The surface we are covering is a patch of helix, strand and loop on an FMN-binding protein from Prolixibacteraceae. Our binder is a nanobody, numbered sequentially along its chain. Structures and changes in binding alike are computed here, never measured.

The target reads: MKNYAFILLFVAGLLLDYSVSNAQNPGKIQKLLARELELDKSEFELQACDLNTELAEKINAAYKLYVKGEHSGLVILANGMGRYDEFTFLVLTNPDKSTRLVRVVNYVSEYGGEIGSKKWLGQFVGYKGEALKYGDDIQAISGATYSASSITHRMTEIMELIQRTDF

The starting nanobody reads: QVQLVESGGGLVQPRGSLRLSCAASGFTSDIVAMSWYRQAPGKEREMVSTIHSFGGRTNYSDSVKGRFTISRDNAKNTVYLHMNSLKPEDTAVYYCNAAGGAYTPWGQGTQVTVSS

The two are predicted to dock like this:
């Protein structure tokens, strides 16, 4: 009884720390945005959004972005699937919910890392949720078919949802 | 840092045409995509068209498809918006902005007015 209670508390504490670290790592997102937007961290602010049931099934997190006090769009975190592993990507929108920037946040597979290319990801800029066809609307990238088609599908799915959601 | 300046707006009759220019200066090598936006009085700024550096792909809002064409002249570091079959609802201030990279503040834009 005593040993099981101690073990359960230790495991629960570990799970709580891990969960808090992963779910509430706005510092990692803030660092990424500061670098990618070439802004100082004091120049922008992220306000977490509550996720309704439909959003929570499709995305990891959403934030309102404010740059120098002005609402500048939404930051969306979501997963895509490579050949062997999930990866996390970030979508920044303009206030009209058109895509402004896409970045891969972490990528653990040794295969398909080419989808981290800023130029390739730039093909999503301006996208608002219309259907996209990999290899047609989005130019294919050699060596990353699973990851590239996954992020293309996810973008269609997420951006359609974003257009019809009030934040 | 890239700087973008819009020009070419004016007053035009319905079904007329205009060409807007977006001249880029500074360090343009970081530009991943260039977009045109517009803002009508009392409305939010909305995306109109985007041209991408990768593959030269273009994107258009449904309201302008078939009427507007975005193009790039790399020798002049200039992106154009060719607007045809203009309608009164196209009346707005038009802005260009670089996207997919560093934050670019909005400029003054160029006014397009389509008479009714």
């Amino acid at each position: 009884m005593k040993n099981y209670a101690f073990i359960l508390l230790f495991v629960a504490g570990l799970l709580l720390d891990y969960s808090v670290s992963n779910a509430q790592n706005p510092g990692k997102i803030q660092k990424l945005l500061a670098r990618e937007l070439e802004l100082d961290k004091s120049e922008f602010e992220l306000q977490a959004c509550d996720l309704n049931t439909e959003l929570a099934e499709k995305i990891n997190a959403a934030y309102k972005l404010y740059v120098k006090g002005e609402h500048s769009g939404l930051v969306i975190l979501a997963n895509g699937m490579g050949r062997y592993d999930e990866f996390t990507f970030l979508v920044l929108t303009n206030p009209d919910k058109s895509t402004r920037l896409v970045r891969v946040v972490n990528y653990v597979s040794e295969y398909g890392g080419e989808i981290g290319s800023k130029k390739w990801l730039g093909q999503f800029v301006g996208y608002k949720g219309e259907a996209l066809k990999y290899g047609d609307d989005i130019q294919a990238i050699s060596g990353a078919t699973y990851s590239a088609s996954s992020i293309t599908h996810r973008m269609t799915e997420i951006m359609e949802l974003i257009q019809r959601t009030d934040f | 840092q890239v700087q973008l300046v819009e020009s070419g707006g004016g007053l035009v009759q319905p079904r007329g045409s205009l060409r807007l220019s977006c001249a880029a200066s500074g360090f343009t090598s970081d530009i991943v995509a260039m977009s045109w936006y517009r803002q009508a009085p009392g409305k939010e700024r909305e995306m109109v068209s985007t041209i991408h550096s990768f593959g030269g792909r273009t994107n258009y809002s449904d309201s302008v498809k078939g009427r507007f064409t975005i193009s790039r002249d790399n020798a002049k570091n200039t992106v154009y918006l060719h607007m045809n079959s203009l309608k009164p609802e196209d009346t707005a201030v038009y802005y260009c902005n670089a996207a997919g990279g560093a934050y670019t503040p909005w400029g003054q834009g160029t006014q397009v007015t389509v008479s009714s």

At the outset, the binder's Ala33, Thr50, His52 and Ala99 gather around target Val125. CDR2 reaches toward target Asp137 and Gln139, CDR3 meets target Arg100 and Arg103, and framework Tyr37 and Met47 hydrogen-bond to target Asn94 and Asp96.

Scoring of A99Y places its predicted binding below that of the starting design. The tyrosine keeps alanine's contact with target Val125 and adds target Arg100, but neighboring Gly100 loses its backbone hydrogen bond to that arginine. The ring may be displacing CDR3.

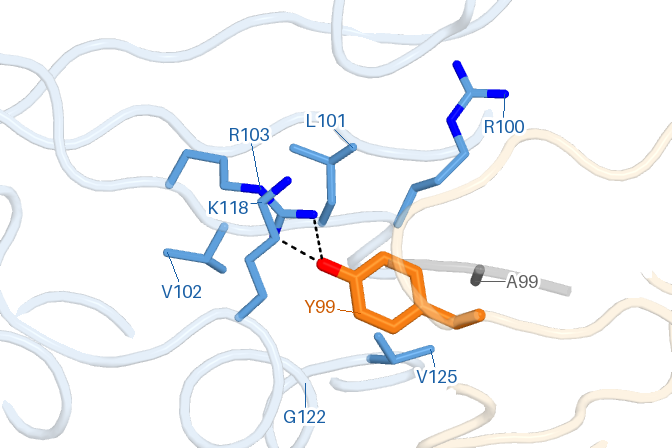
A99Y, with the old side chain gray, the new one orange, and target residues including Arg100 and Val125 blue. Each close-up shows one of several predicted models, with close polar atoms joined by dashes; the description keeps to bonds found in a majority of the models.

Benchmarked against the starting design, the T104D mutant ranks higher for predicted binding. Threonine only grazes target Arg100, whereas aspartate forms a salt bridge with target Arg103. The pose also shifts, bringing binder Phe54 against target Asp137 and Ile138, so the charge pair may be only part of the gain. We carry T104D forward.

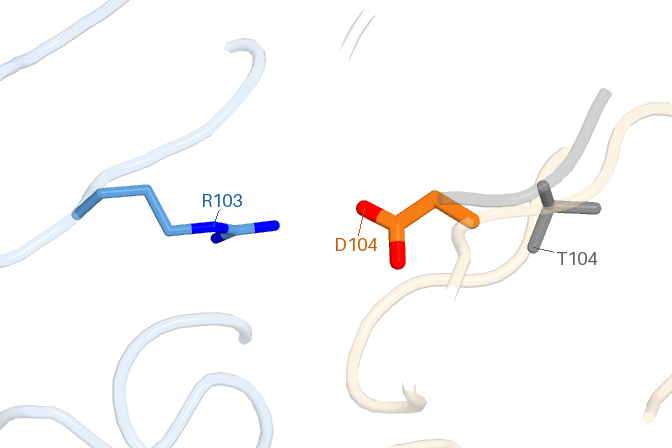
T104D beside target Arg103, with the old binder laid onto the new pose.

Our model estimates that R57Y greatly diminishes binding. This CDR2 arginine hydrogen-bonds to the backbone of target Gln123 and Asp137 and lies against Leu132. With tyrosine, the binder cannot be placed reliably, so we have no new contacts to read.

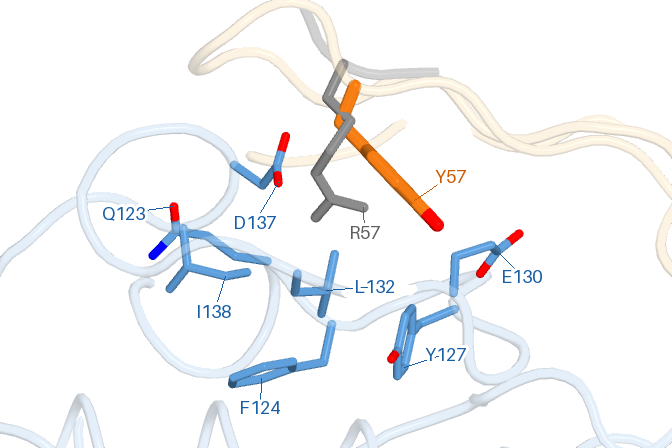
R57Y near target Gln123, Leu132 and Asp137.

Judged against the best design so far, the G55K mutant's predicted hold is firmer. Glycine has no lasting contact here, while lysine forms a salt bridge with target Asp136 and hydrogen-bonds to its backbone. A long, positive side chain seems well suited to this acidic loop, and G55K joins T104D.

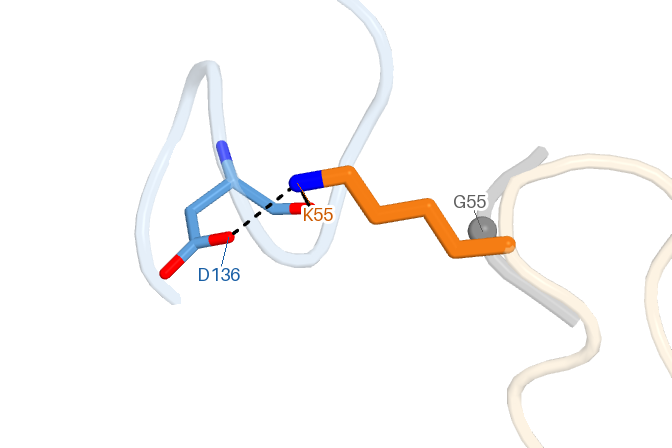
G55K beside target Asp136.

For binding, F54L is predicted to be strongly detrimental. In CDR2, phenylalanine spreads across target Asp137, Ile138 and Gln139, but leucine keeps only Gln139. Binder Arg57 also loses its hold on Asp137, suggesting that the broad ring supports its neighbors too.

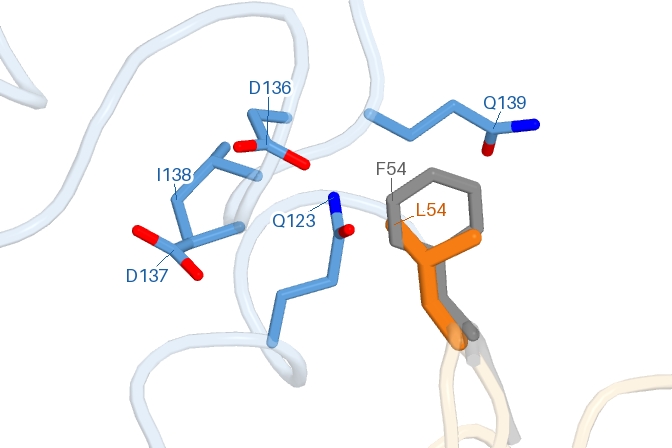
F54L with target Asp137, Ile138 and Gln139.

The computed verdict on S35N is sharply reduced binding. Both serine and asparagine at this CDR1 position merely brush target Val125, yet in the mutant, binder Thr50 and His52 stop resting on that valine. The larger amide may crowd the residues around it.

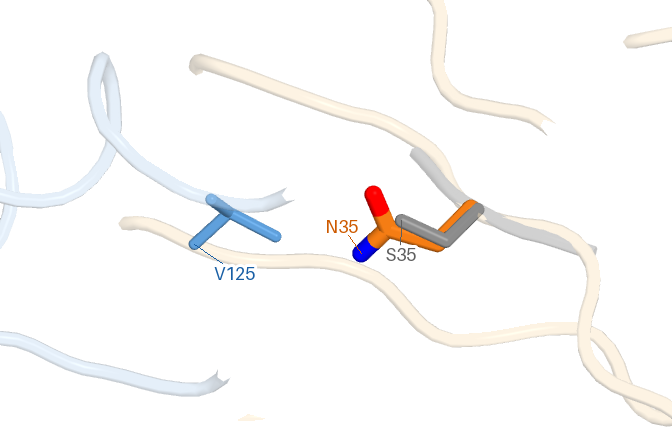
S35N near target Val125.

Scoring of F54T puts its predicted binding far below the best design so far. Threonine scarcely reaches target Gln139 and misses Asp137 and Ile138, and binder Arg57 again lets go of Asp137. With a greasy and a polar replacement both falling short, the ring's size and shape are probably what matter.

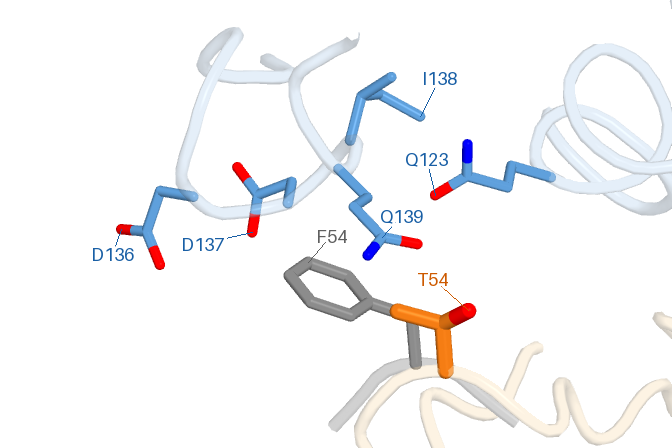
F54T with target Asp137, Ile138 and Gln139.

The D30M mutant ranks lower for predicted binding than the best design so far. The CDR1 aspartate only skims target Lys119, and methionine finds no consistent partner. Losing a negative charge near that lysine could be the cost, as could a distant lost hydrogen bond from binder Glu44 to target His71.

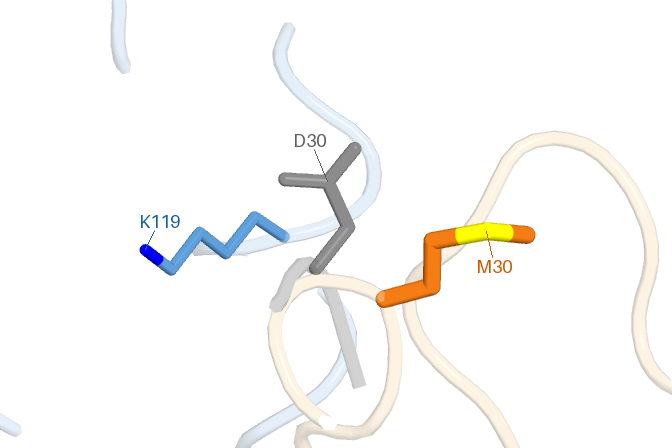
D30M near target Lys119.

Our model estimates that A99W weakens binding severely. Where alanine just grazes target Val125, tryptophan presses on Leu101, Arg103, Lys118, Gly122 and Val125. Elsewhere, binder Glu44 and Tyr103 lose contacts while Gly101 and Asp104 gain them. The contacts alone don't explain the drop, though the double ring may be too bulky.

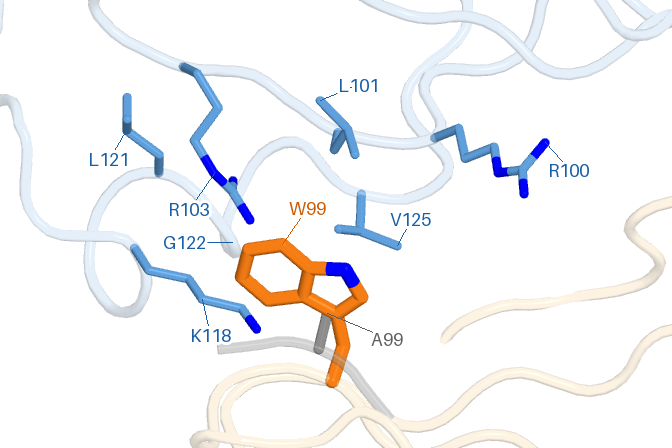
A99W among target Leu101, Arg103, Lys118, Gly122 and Val125.

With Lys55 now in place, R57Y again gives a much looser predicted hold than the best design so far. This time tyrosine does settle, hydrogen-bonding to target Asp136 and lying against Asp137. But arginine's hydrogen bonds to the backbone of target Gln123 and Asp137 are gone, along with its positive charge, and the new contacts apparently cannot compensate.

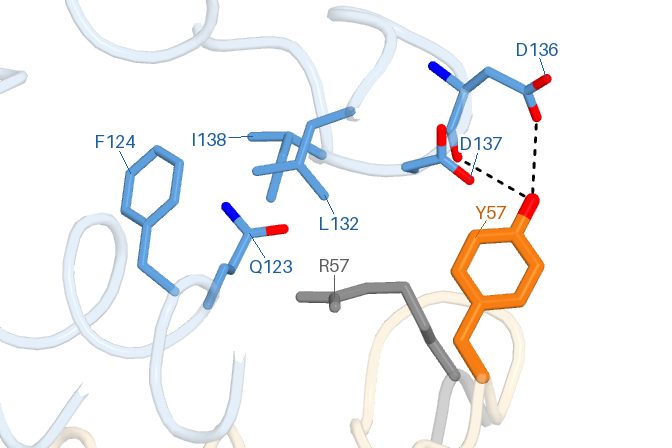
R57Y with target Gln123, Asp136 and Asp137.

For binding, H52E is predicted to be highly detrimental. The CDR2 histidine rests on target Gln123 and Val125 and hydrogen-bonds to the valine's backbone. With glutamate, no trustworthy pose emerges. Plausibly, a negative charge is a poor substitute for a ring against this uncharged stretch.

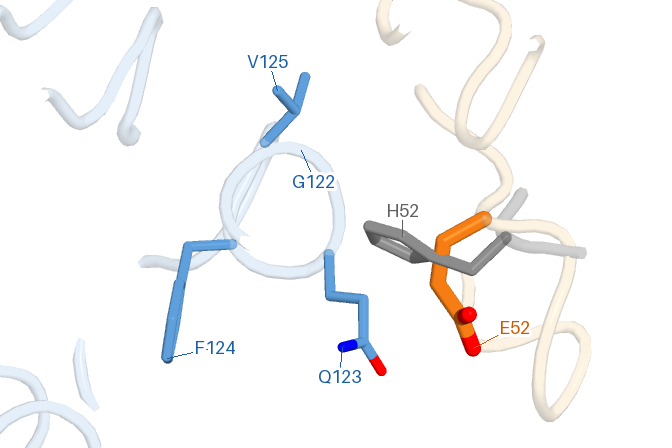
H52E near target Gln123 and Val125.

The computed verdict on A99Y, now made alongside T104D/G55K, is improved binding. In place of alanine's faint touch on target Val125, tyrosine lies against Gly122 and Val125 and hydrogen-bonds to Arg103 and the backbone of Lys118. Binder Asp30 also gains a salt bridge with target Lys119.

This same mutation lowered predicted binding in the starting design. The pose shift that came with T104D may have given the ring a better seat, although Lys55 is also new. We keep A99Y.

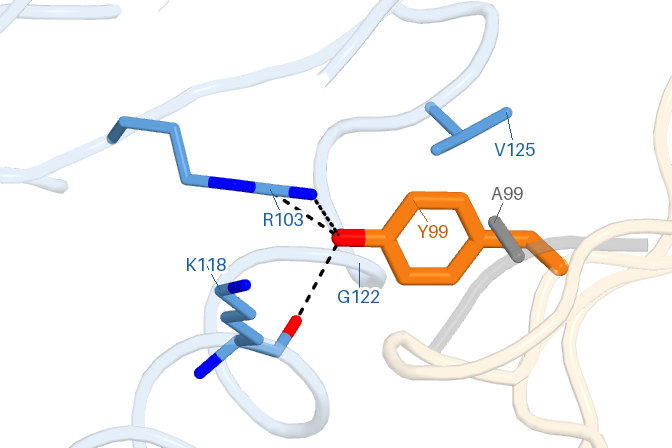
A99Y among target Arg103, Lys118, Gly122 and Val125.

Scoring of R57K places its predicted binding below the best design so far. Lysine keeps the charge but loses arginine's hydrogen bonds to the backbone of target Gln123 and Asp137, and only brushes the site. Charge alone seems insufficient without arginine's branched, hydrogen-donating guanidinium group.

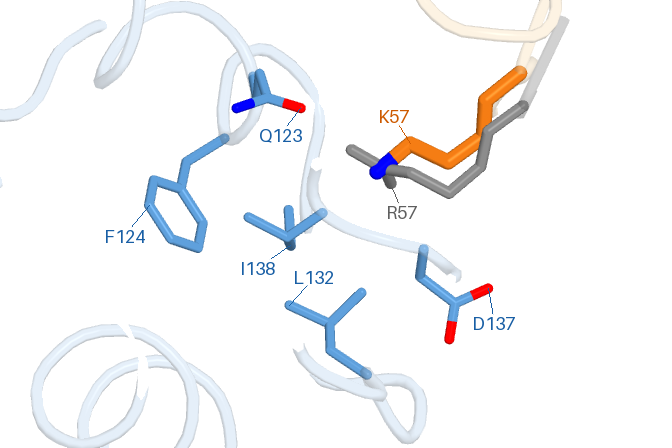
R57K near target Gln123, Leu132, Asp137 and Ile138.

Benchmarked against the best design so far, the Y99R mutant ranks far lower for predicted binding. Arginine still touches target Val125, but trades tyrosine's hydrogen bonds to Arg103 and Lys118 for one to the backbone of Arg100. The framework also loses its bonds to target Asn94 and Asp96. A positive charge is probably unwelcome among these basic target residues.

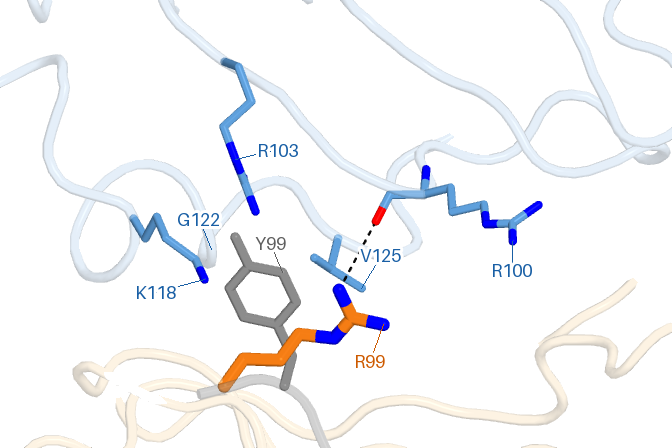
Y99R among target Arg100, Arg103, Lys118 and Val125.

Our model estimates that G101Q diminishes binding. This CDR3 glycine hardly meets target Arg103 and Lys118, while glutamine hydrogen-bonds to the backbone of target Lys119, and other contacts appear too. Those gains don't explain the outcome. Perhaps the loop needs glycine's flexibility.

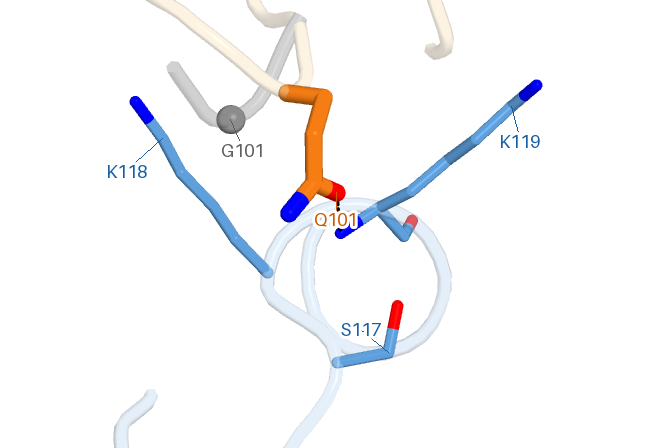
G101Q near target Lys118 and Lys119.

Made with Tyr99 present, S35N leaves the predicted hold looser than that of the best design so far. Asparagine, like serine, only grazes target Val125. Binder Met47 loses target Asp96 and Gly126, and Tyr99 loses its hydrogen bond to target Lys118. Once more, the harm seems to travel through other residues.

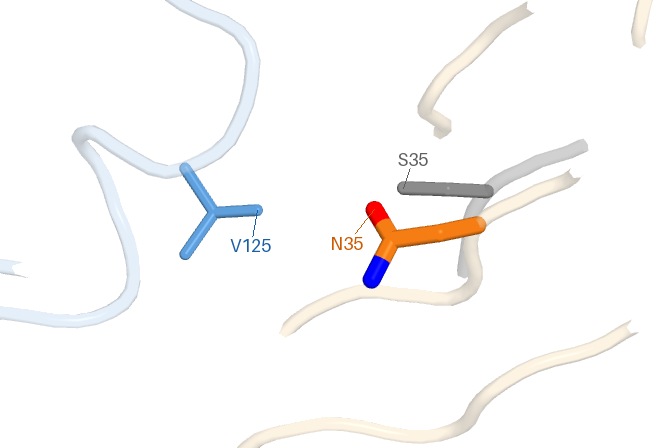
S35N beside target Val125.

The best design overall is T104D/G55K/A99Y, predicted to bind far better than the start, with a confidently modelled interface.

Its sequence is: QVQLVESGGGLVQPRGSLRLSCAASGFTSDIVAMSWYRQAPGKEREMVSTIHSFKGRTNYSDSVKGRFTISRDNAKNTVYLHMNSLKPEDTAVYYCNAYGGAYDPWGQGTQVTVSS

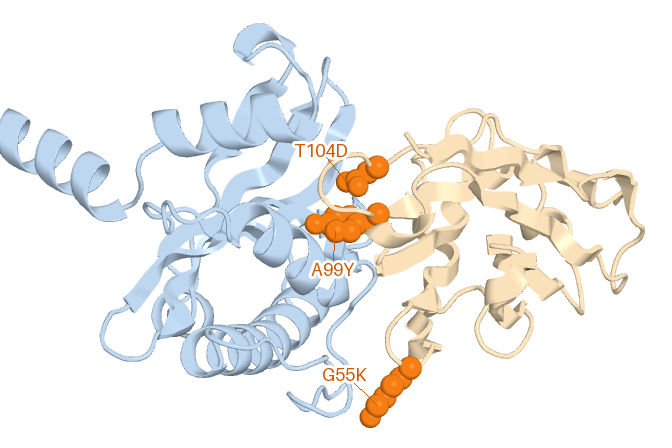
The final complex, with the target pale blue, the binder pale orange and the side chains that differ from the start as orange spheres.

So what does this target want? Around its Gly122 and Val125, the predictions favor the binder's His52 and, in the later pose, Tyr99, which offers both a ring and hydrogen bonds. Along the target's loop from Asp136 to Gln139, they favor Phe54 for broad coverage, Lys55 for a salt bridge and Arg57 for backbone hydrogen bonds.

Near the target's basic residues, they favor aspartate at binder positions 30 and 104, although Asp104's salt bridge is not among the final contacts. Framework Tyr37 and Met47 also hold the target, but were never varied.

The predictions argue against smaller side chains at binder position 54, tyrosine or lysine at 57, glutamate at 52, and tryptophan or arginine at 99. They also favor keeping Ser35 and Gly101 small, however little those residues touch the target. And as Tyr99 shows, a side chain's predicted worth depends on the design around it.